Engineer: The target is NADH-quinone oxidoreductase subunit F: MPYYKNHVFVCTNQRTDGRASCQDCGAQELRDHMKKRSKELGLLGKGEVRINSAGCLNRCDEGPVMVVYPQGTWYTFMDKEDIDEIVDEHLIKGNEVERLKLEND

The starting minibinder is: DFRREKERLKRVMREQMEKQGGEVKEELRPEVEKMIEEVMKKFEEVDKMPGLSEKQKMKFLRKEHMSVMQEYRLMVEALEEELARLNQ

Predicted structure:
Amino acid sequence: MPYYKNHVFVCTNQRTDGRASCQDCGAQELRDHMKKRSKELGLLGKGEVRINSAGCLNRCDEGPVMVVYPQGTWYTFMDKEDIDEIVDEHLIKGNEVERLKLEND
Amino acid sequence: DFRREKERLKRVMREQMEKQGGEVKEELRPEVEKMIEEVMKKFEEVDKMPGLSEKQKMKFLRKEHMSVMQEYRLMVEALEEELARLNQ
Repeated sequence: MPYYKNHVFVCTNQRTDGRASCQDCGAQELRDHMKKRSKELGLLGKGEVRINSAGCLNRCDEGPVMVVYPQGTWYTFMDKEDIDEIVDEHLIKGNEVERLKLEND
Repeated sequence: DFRREKERLKRVMREQMEKQGGEVKEELRPEVEKMIEEVMKKFEEVDKMPGLSEKQKMKFLRKEHMSVMQEYRLMVEALEEELARLNQ
């Protein structure tokens, strides 16, 4: 039984070797926004939602990326509008956001 | 729709470059618009290609976005390094 109803890991990695990284598209700021919105909606607490920064999740060529457990759903995102949809649909309603969902093939 | 995503991307790139321009954002401002226009041209070319699904078009868009932001970061770093050298 997982401790959190949803545990989100947002890649905020910044590479130093000239290759693309999630932070090139502002992933840290978008993760901070996700946490702020989730807090304002009362989602952050023991056994509820947890939103963490993570290093490279090995999907940078599809990035920026995040993964949401326990479902194991991977998302990409471009701006705060995308983040808000993930929060509102997945974290609150339990519905995956198909337009942002990455394939696992 | 795909055209709406194009306008969103244009706005997003401009905002991100503004935040990430550091000490040299004013020096690079003309280059920002040029880089954005080049991405928009590629976007329009892909949009007209037959046989691409909306999902495939969006995947291209995400790759171009990541690529251009990486390019911009490298330009900022190079110019800031040059500015630091001149101020020794």

Analyst: Nothing here is measured in a lab: the structures are computed, and each effect is judged from the predicted interface.

Engineer: What does L9V/H65E do to the binder?

Analyst: It gives a predicted loss. In helix 1, V9 keeps leucine's contact with target M78, but in helix 3, E65 only grazes target C25, where histidine rested. An acid may suit that sulfur-containing patch poorly, though either mutation could be responsible.

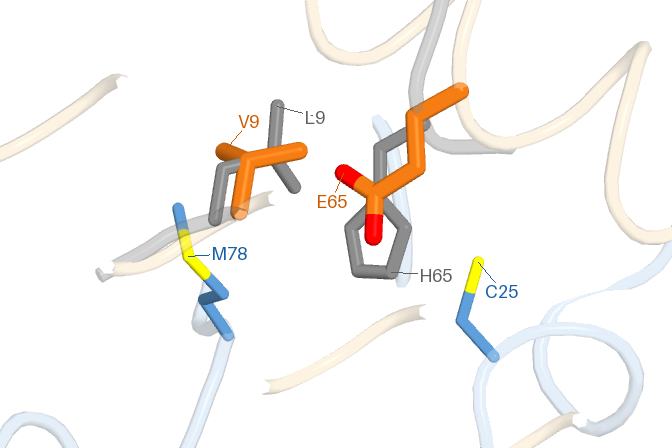
L9V/H65E beside target C25 and M78, with old side chains gray, new ones orange and target residues blue. The close-ups each come from a single predicted structure, whose polar contacts are dashed; the description keeps to bonds found in a majority of the models.

Engineer: And Q70A/R73V, in helix 3?

Analyst: That is predicted to be neutral. Position 70 gives up hydrogen bonds to the target's G18 and R19 backbone, and 73 trades its salt bridge to target D24 for packing. New contacts, including binder L74 against target G18, may compensate.

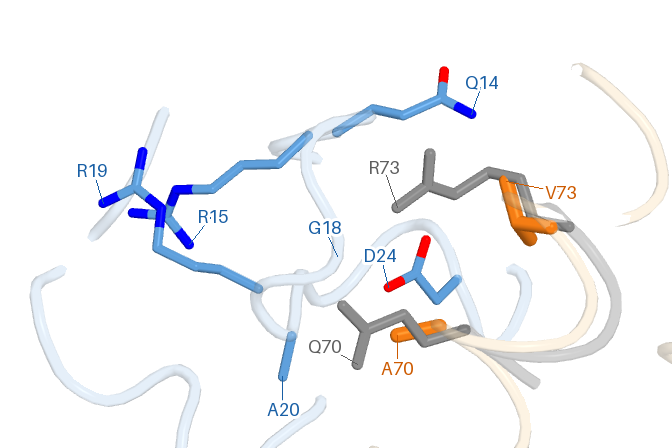
Q70A/R73V near target G18, R19, A20 and D24.

Engineer: How about M66H/R73L?

Analyst: The pair is predicted to be deleterious. M66 lay against target A20, S21, C25, G63 and P64; histidine covers less of that patch, forming hydrogen bonds instead. L73 loses the salt bridge to target D24. The new polar bonds apparently cannot repay those losses.

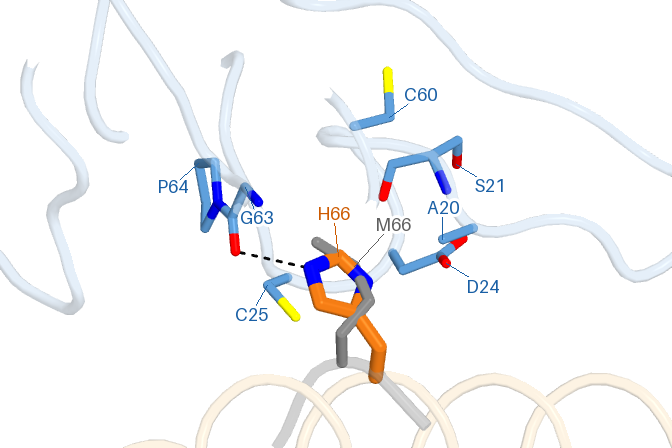
M66H among target S21, D24, C25 and G63.

Engineer: What happens with L61F/R73D?

Analyst: A large predicted loss, with no reliable placement of the binder. L61 had no stable contact, while R73 paired with target D24. Setting an acid opposite an acid plausibly causes repulsion, although the bulkier F61 may contribute.

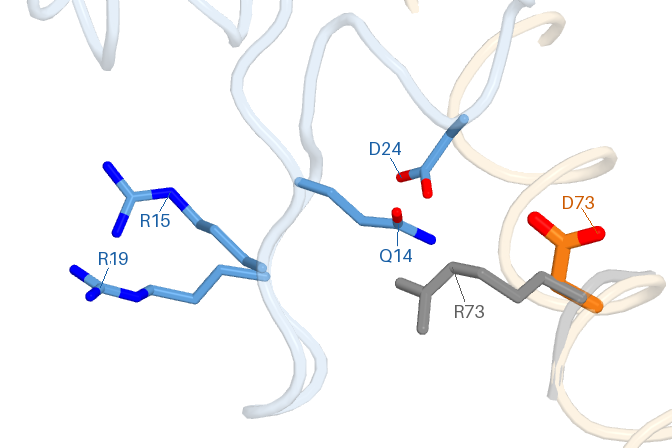
R73D with target Q14, R15, R19 and D24.

Engineer: And Q20E/H65F?

Analyst: Essentially no predicted change. E20, in helix 1, drops glutamine's hydrogen bond to the target's D24 backbone. F65 rests on target C25 as histidine did, suggesting that a nonpolar ring is tolerated there.

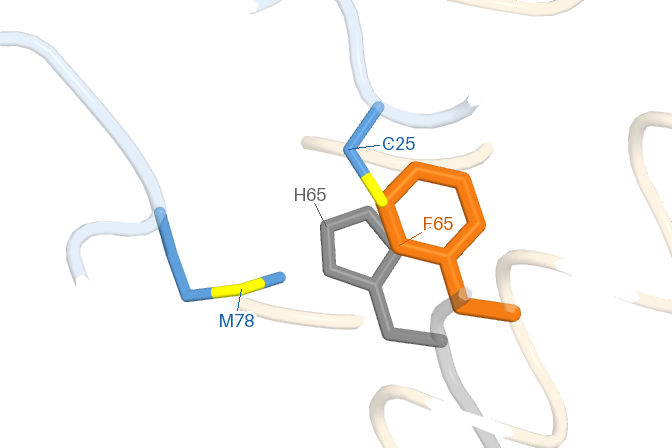
H65F beside target C25 and M78.

Engineer: What about R8N/L61F?

Analyst: This variant is predicted to be deleterious, and its pose is uncertain. R8, in helix 1, formed salt bridges with target D79, E81 and D82. Short, neutral asparagine cannot replace those, but its effect is not separated from that of F61.

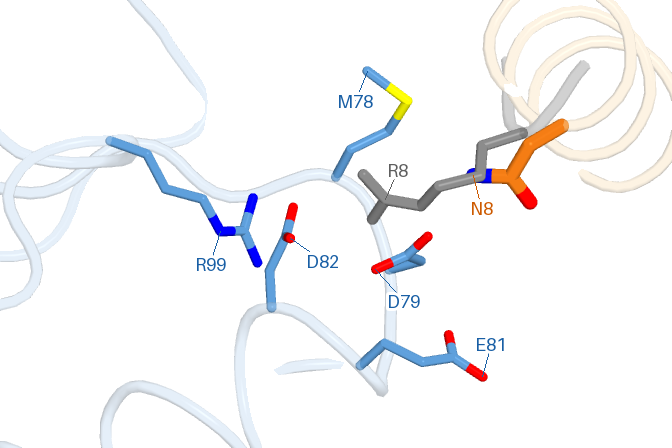
R8N near target D79, E81 and D82.

Engineer: How does R8Q/R62Y fare?

Analyst: The predicted loss is large, and no dependable pose emerges. Glutamine removes the charge facing the target's acidic cluster, while tyrosine puts a rigid ring where R62, in helix 3, lay against target T76. Both could matter.

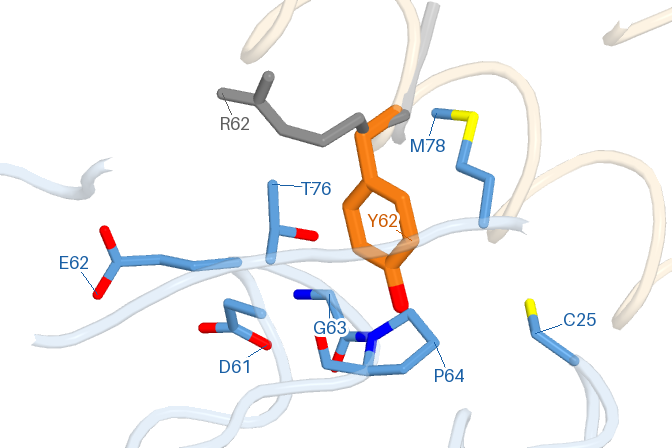
R62Y with target E62, G63, P64 and T76.

Engineer: And V12H/L61M?

Analyst: A predicted loss. V12 sat against target M78 and D79; histidine adds hydrogen bonds to the target's C25 and M78 backbone, but neighboring binder R11 loses its salt bridge to target D79. The larger ring may disturb helix 1's fit. Position 61 still makes no lasting contact.

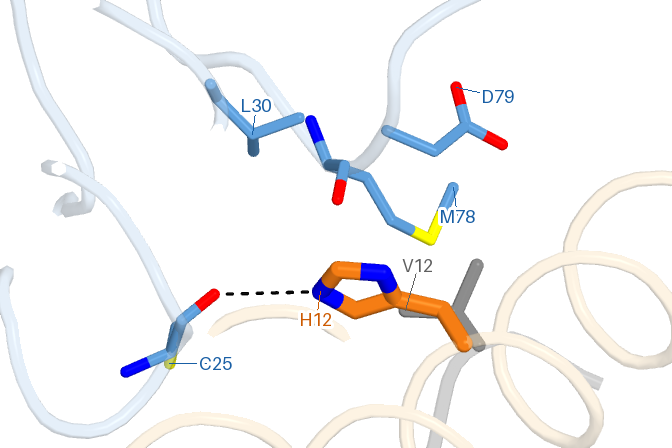
V12H among target C25, L30, M78 and D79.

Engineer: What comes of R8P/R11K?

Analyst: It is predicted to be deleterious, with the binder's placement unresolved. Both arginines paired with target D79. Lysine keeps a charge, whereas proline removes one and probably distorts helix 1. The starting sequence remains the working design.

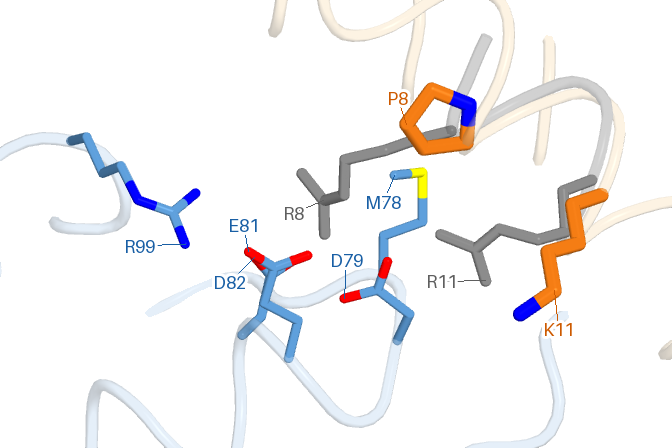
R8P/R11K near target D79, E81 and D82.

Engineer: What about E5V/H65Q?

Analyst: A predicted gain, so this becomes the working design. The local contacts hardly explain it: position 5 still skims target M78, and Q65 rests on target C25 as histidine did. Elsewhere, binder R62 gains a hydrogen bond to target T76, while some packing is lost. Neither mutation can be credited alone.

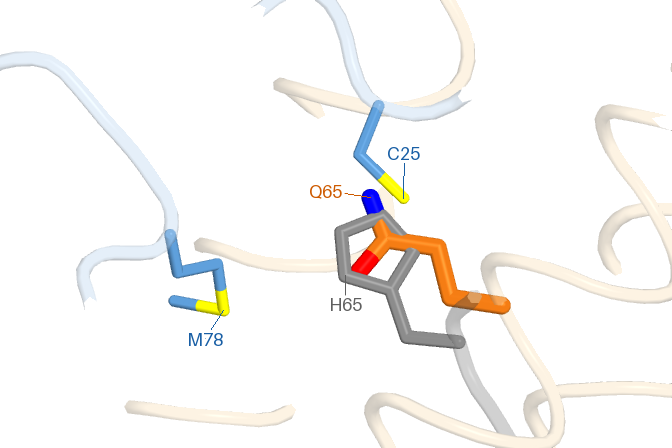
H65Q beside target C25 and M78.

Engineer: And R8K/K63F on that design?

Analyst: It brings a predicted loss. K8 retains the salt bridges to target D79, E81 and D82, and F63 settles against target D61, which lysine only brushed. Binder R4 loses its bridge to target E81, but the contacts otherwise offer little explanation.

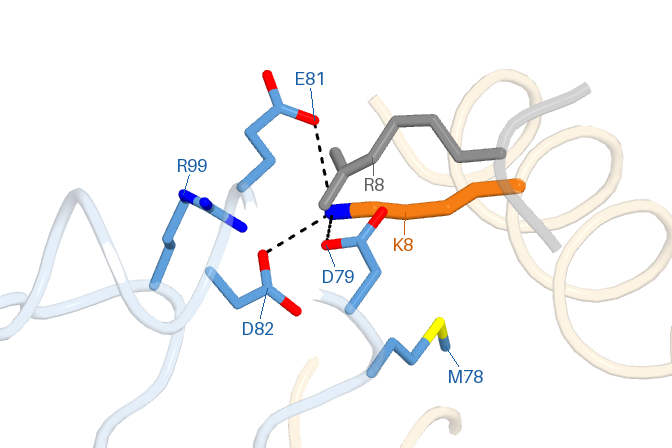
R8K with target M78, D79, E81 and D82.

Engineer: How about K55M/M58S, in helix 3?

Analyst: That is predicted to be deleterious. K55 donated hydrogen bonds to the target's E98 and K101 backbone; methionine's side chain cannot, and leans on target L100 instead. Serine at 58 gives up a faint contact with target M78. The missing polar bonds may be the cost.

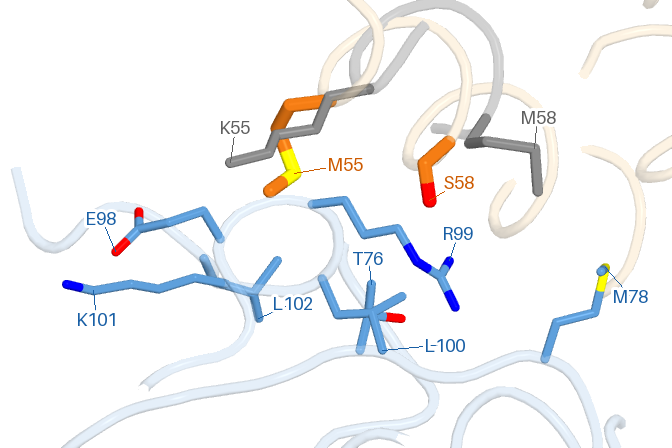
K55M/M58S near target M78, E98, L100 and K101.

Engineer: What does Q20R/Q70A do?

Analyst: It is predicted to be beneficial, and both mutations join the working design. Q20 was scarcely in contact, whereas the longer, positive arginine reaches the target's Q23 backbone and pairs with its E29. A70 exchanges hydrogen bonds for packing on target A20, while binder R73 and L74 gain contacts with that loop. Q70A also appeared in a neutral pair, so its own share is unclear.

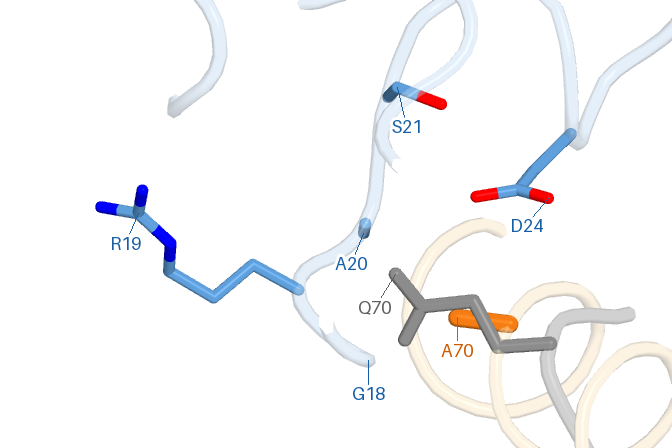
Q70A beside target G18, R19 and A20.

Engineer: And R4D/Q16T, in helix 1?

Analyst: The predicted effect is neutral, so neither is kept. R4, by now only grazing target E81, loses contact as aspartate. T16 lacks glutamine's hydrogen bond to the target's C25 backbone. Both contacts seem dispensable here.

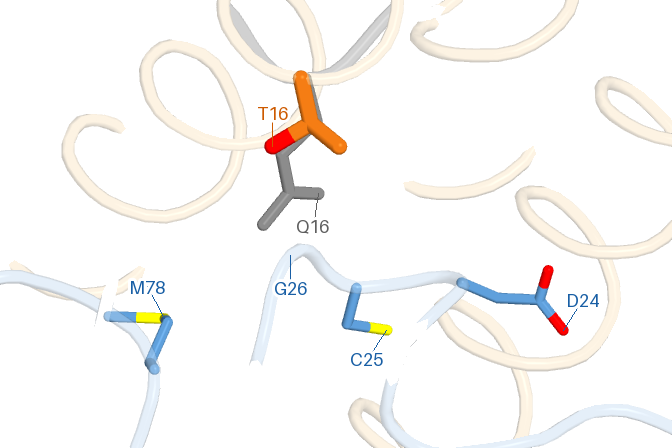
Q16T near target D24, C25 and G26.

Engineer: What happens with M66E/R73K?

Analyst: There is a large predicted loss, without a trustworthy pose. Glutamate puts a charge where methionine nestled among target A20, S21, C25 and G63, probably a costly place to bury one. Lysine stays positive but may not reproduce R73's hydrogen bonds to the target's R15 and R19 backbone.

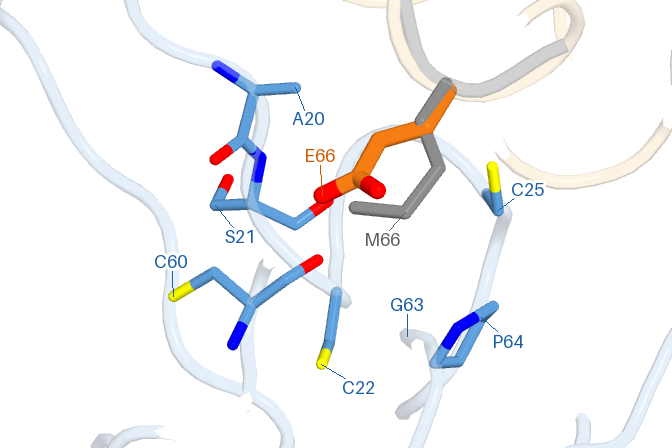
M66E laid onto the earlier design's pose, with target A20, S21, C25 and G63.

Engineer: How does R8I/V12I fare?

Analyst: The variant is predicted to be deleterious. Both isoleucines lie against target M78, but position 8's salt bridges vanish, as does position 12's contact with target D79. Hydrophobic packing seems a poor substitute for charge pairing here.

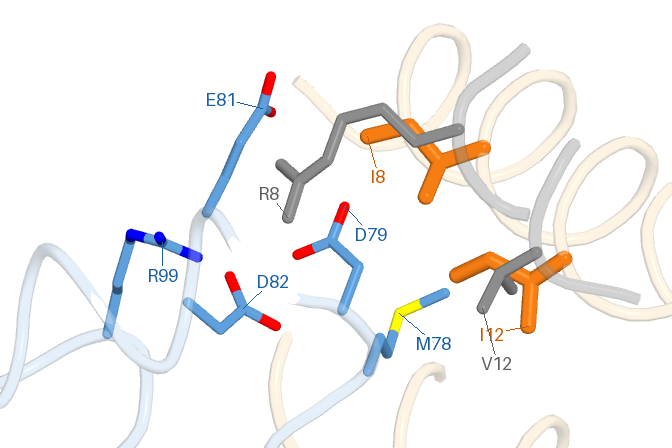
R8I/V12I with target M78, D79, E81 and D82.

Engineer: And R8K/R73K?

Analyst: A predicted loss, even though both lysines preserve the salt bridges. K73 keeps the hydrogen bond to the target's R15 backbone but loses that to R19. With both R8K variants falling behind, arginine's reach and broad hydrogen-bonding group may matter beyond charge, though neither isolates it.

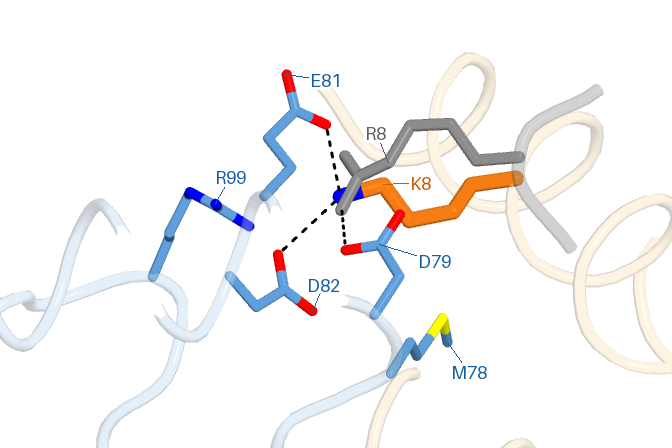
R8K near target D79, E81 and D82.

Engineer: What about F43L/E77Q?

Analyst: This is a predicted gain and becomes the working design. Position 43, in helix 2, has no stable target contact either way, and Q77, in helix 3, newly brushes target T16, which explains little. The effect may be indirect: binder R62 adds a hydrogen bond to the target's G63 backbone, and binder M66 reaches target C22.

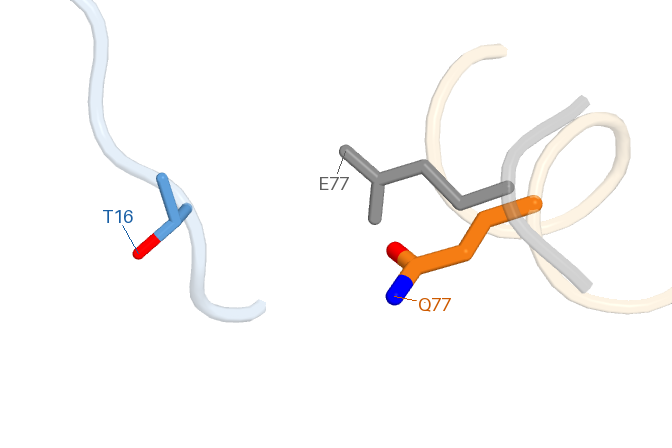
E77Q beside target T16.

Engineer: Which design is best overall?

Analyst: The one carrying E5V/Q20R/F43L/H65Q/Q70A/E77Q, a large predicted gain over the start, with a confidently modelled interface: DFRRVKERLKRVMREQMEKRGGEVKEELRPEVEKMIEEVMKKLEEVDKMPGLSEKQKMKFLRKEQMSVMAEYRLMVQALEEELARLNQ

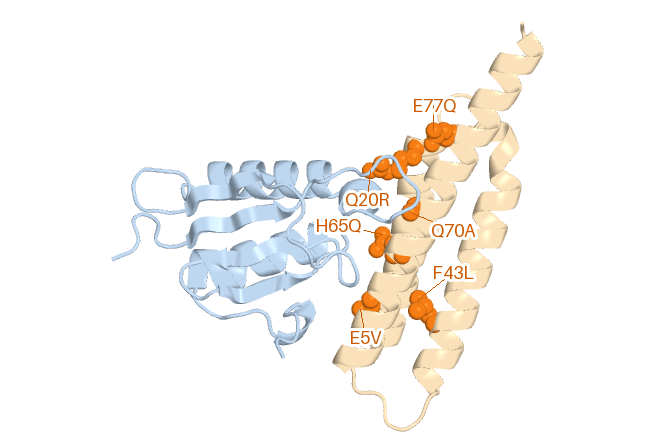
The final complex, with the target pale blue, the binder pale orange and side chains that differ from the start as orange spheres.

Engineer: So what does this target want from a binder?

Analyst: The predictions favor positive side chains around a nonpolar center, though paired mutations make each assignment an inference. On helix 1, they favor arginine at 8 facing target D79, E81 and D82, supported by R11, with L9 and a compact V12 against target M78. Arginine at 20 reaches the target's Q23 backbone, although its salt bridge is absent from the final model.

On helix 3, they favor flexible, nonpolar M66 in the patch around target C25, with an uncharged residue at 65 beside it. Binder K55 and R62 supply hydrogen bonds to the target's backbone, R73 pairs with target D24, and alanine suffices at 70.

The changes to avoid are those seen in predicted losses: acids at 65, 66 or 73, histidine at 12 or 66, methionine at 55, tyrosine at 62, and replacing R8, even with lysine.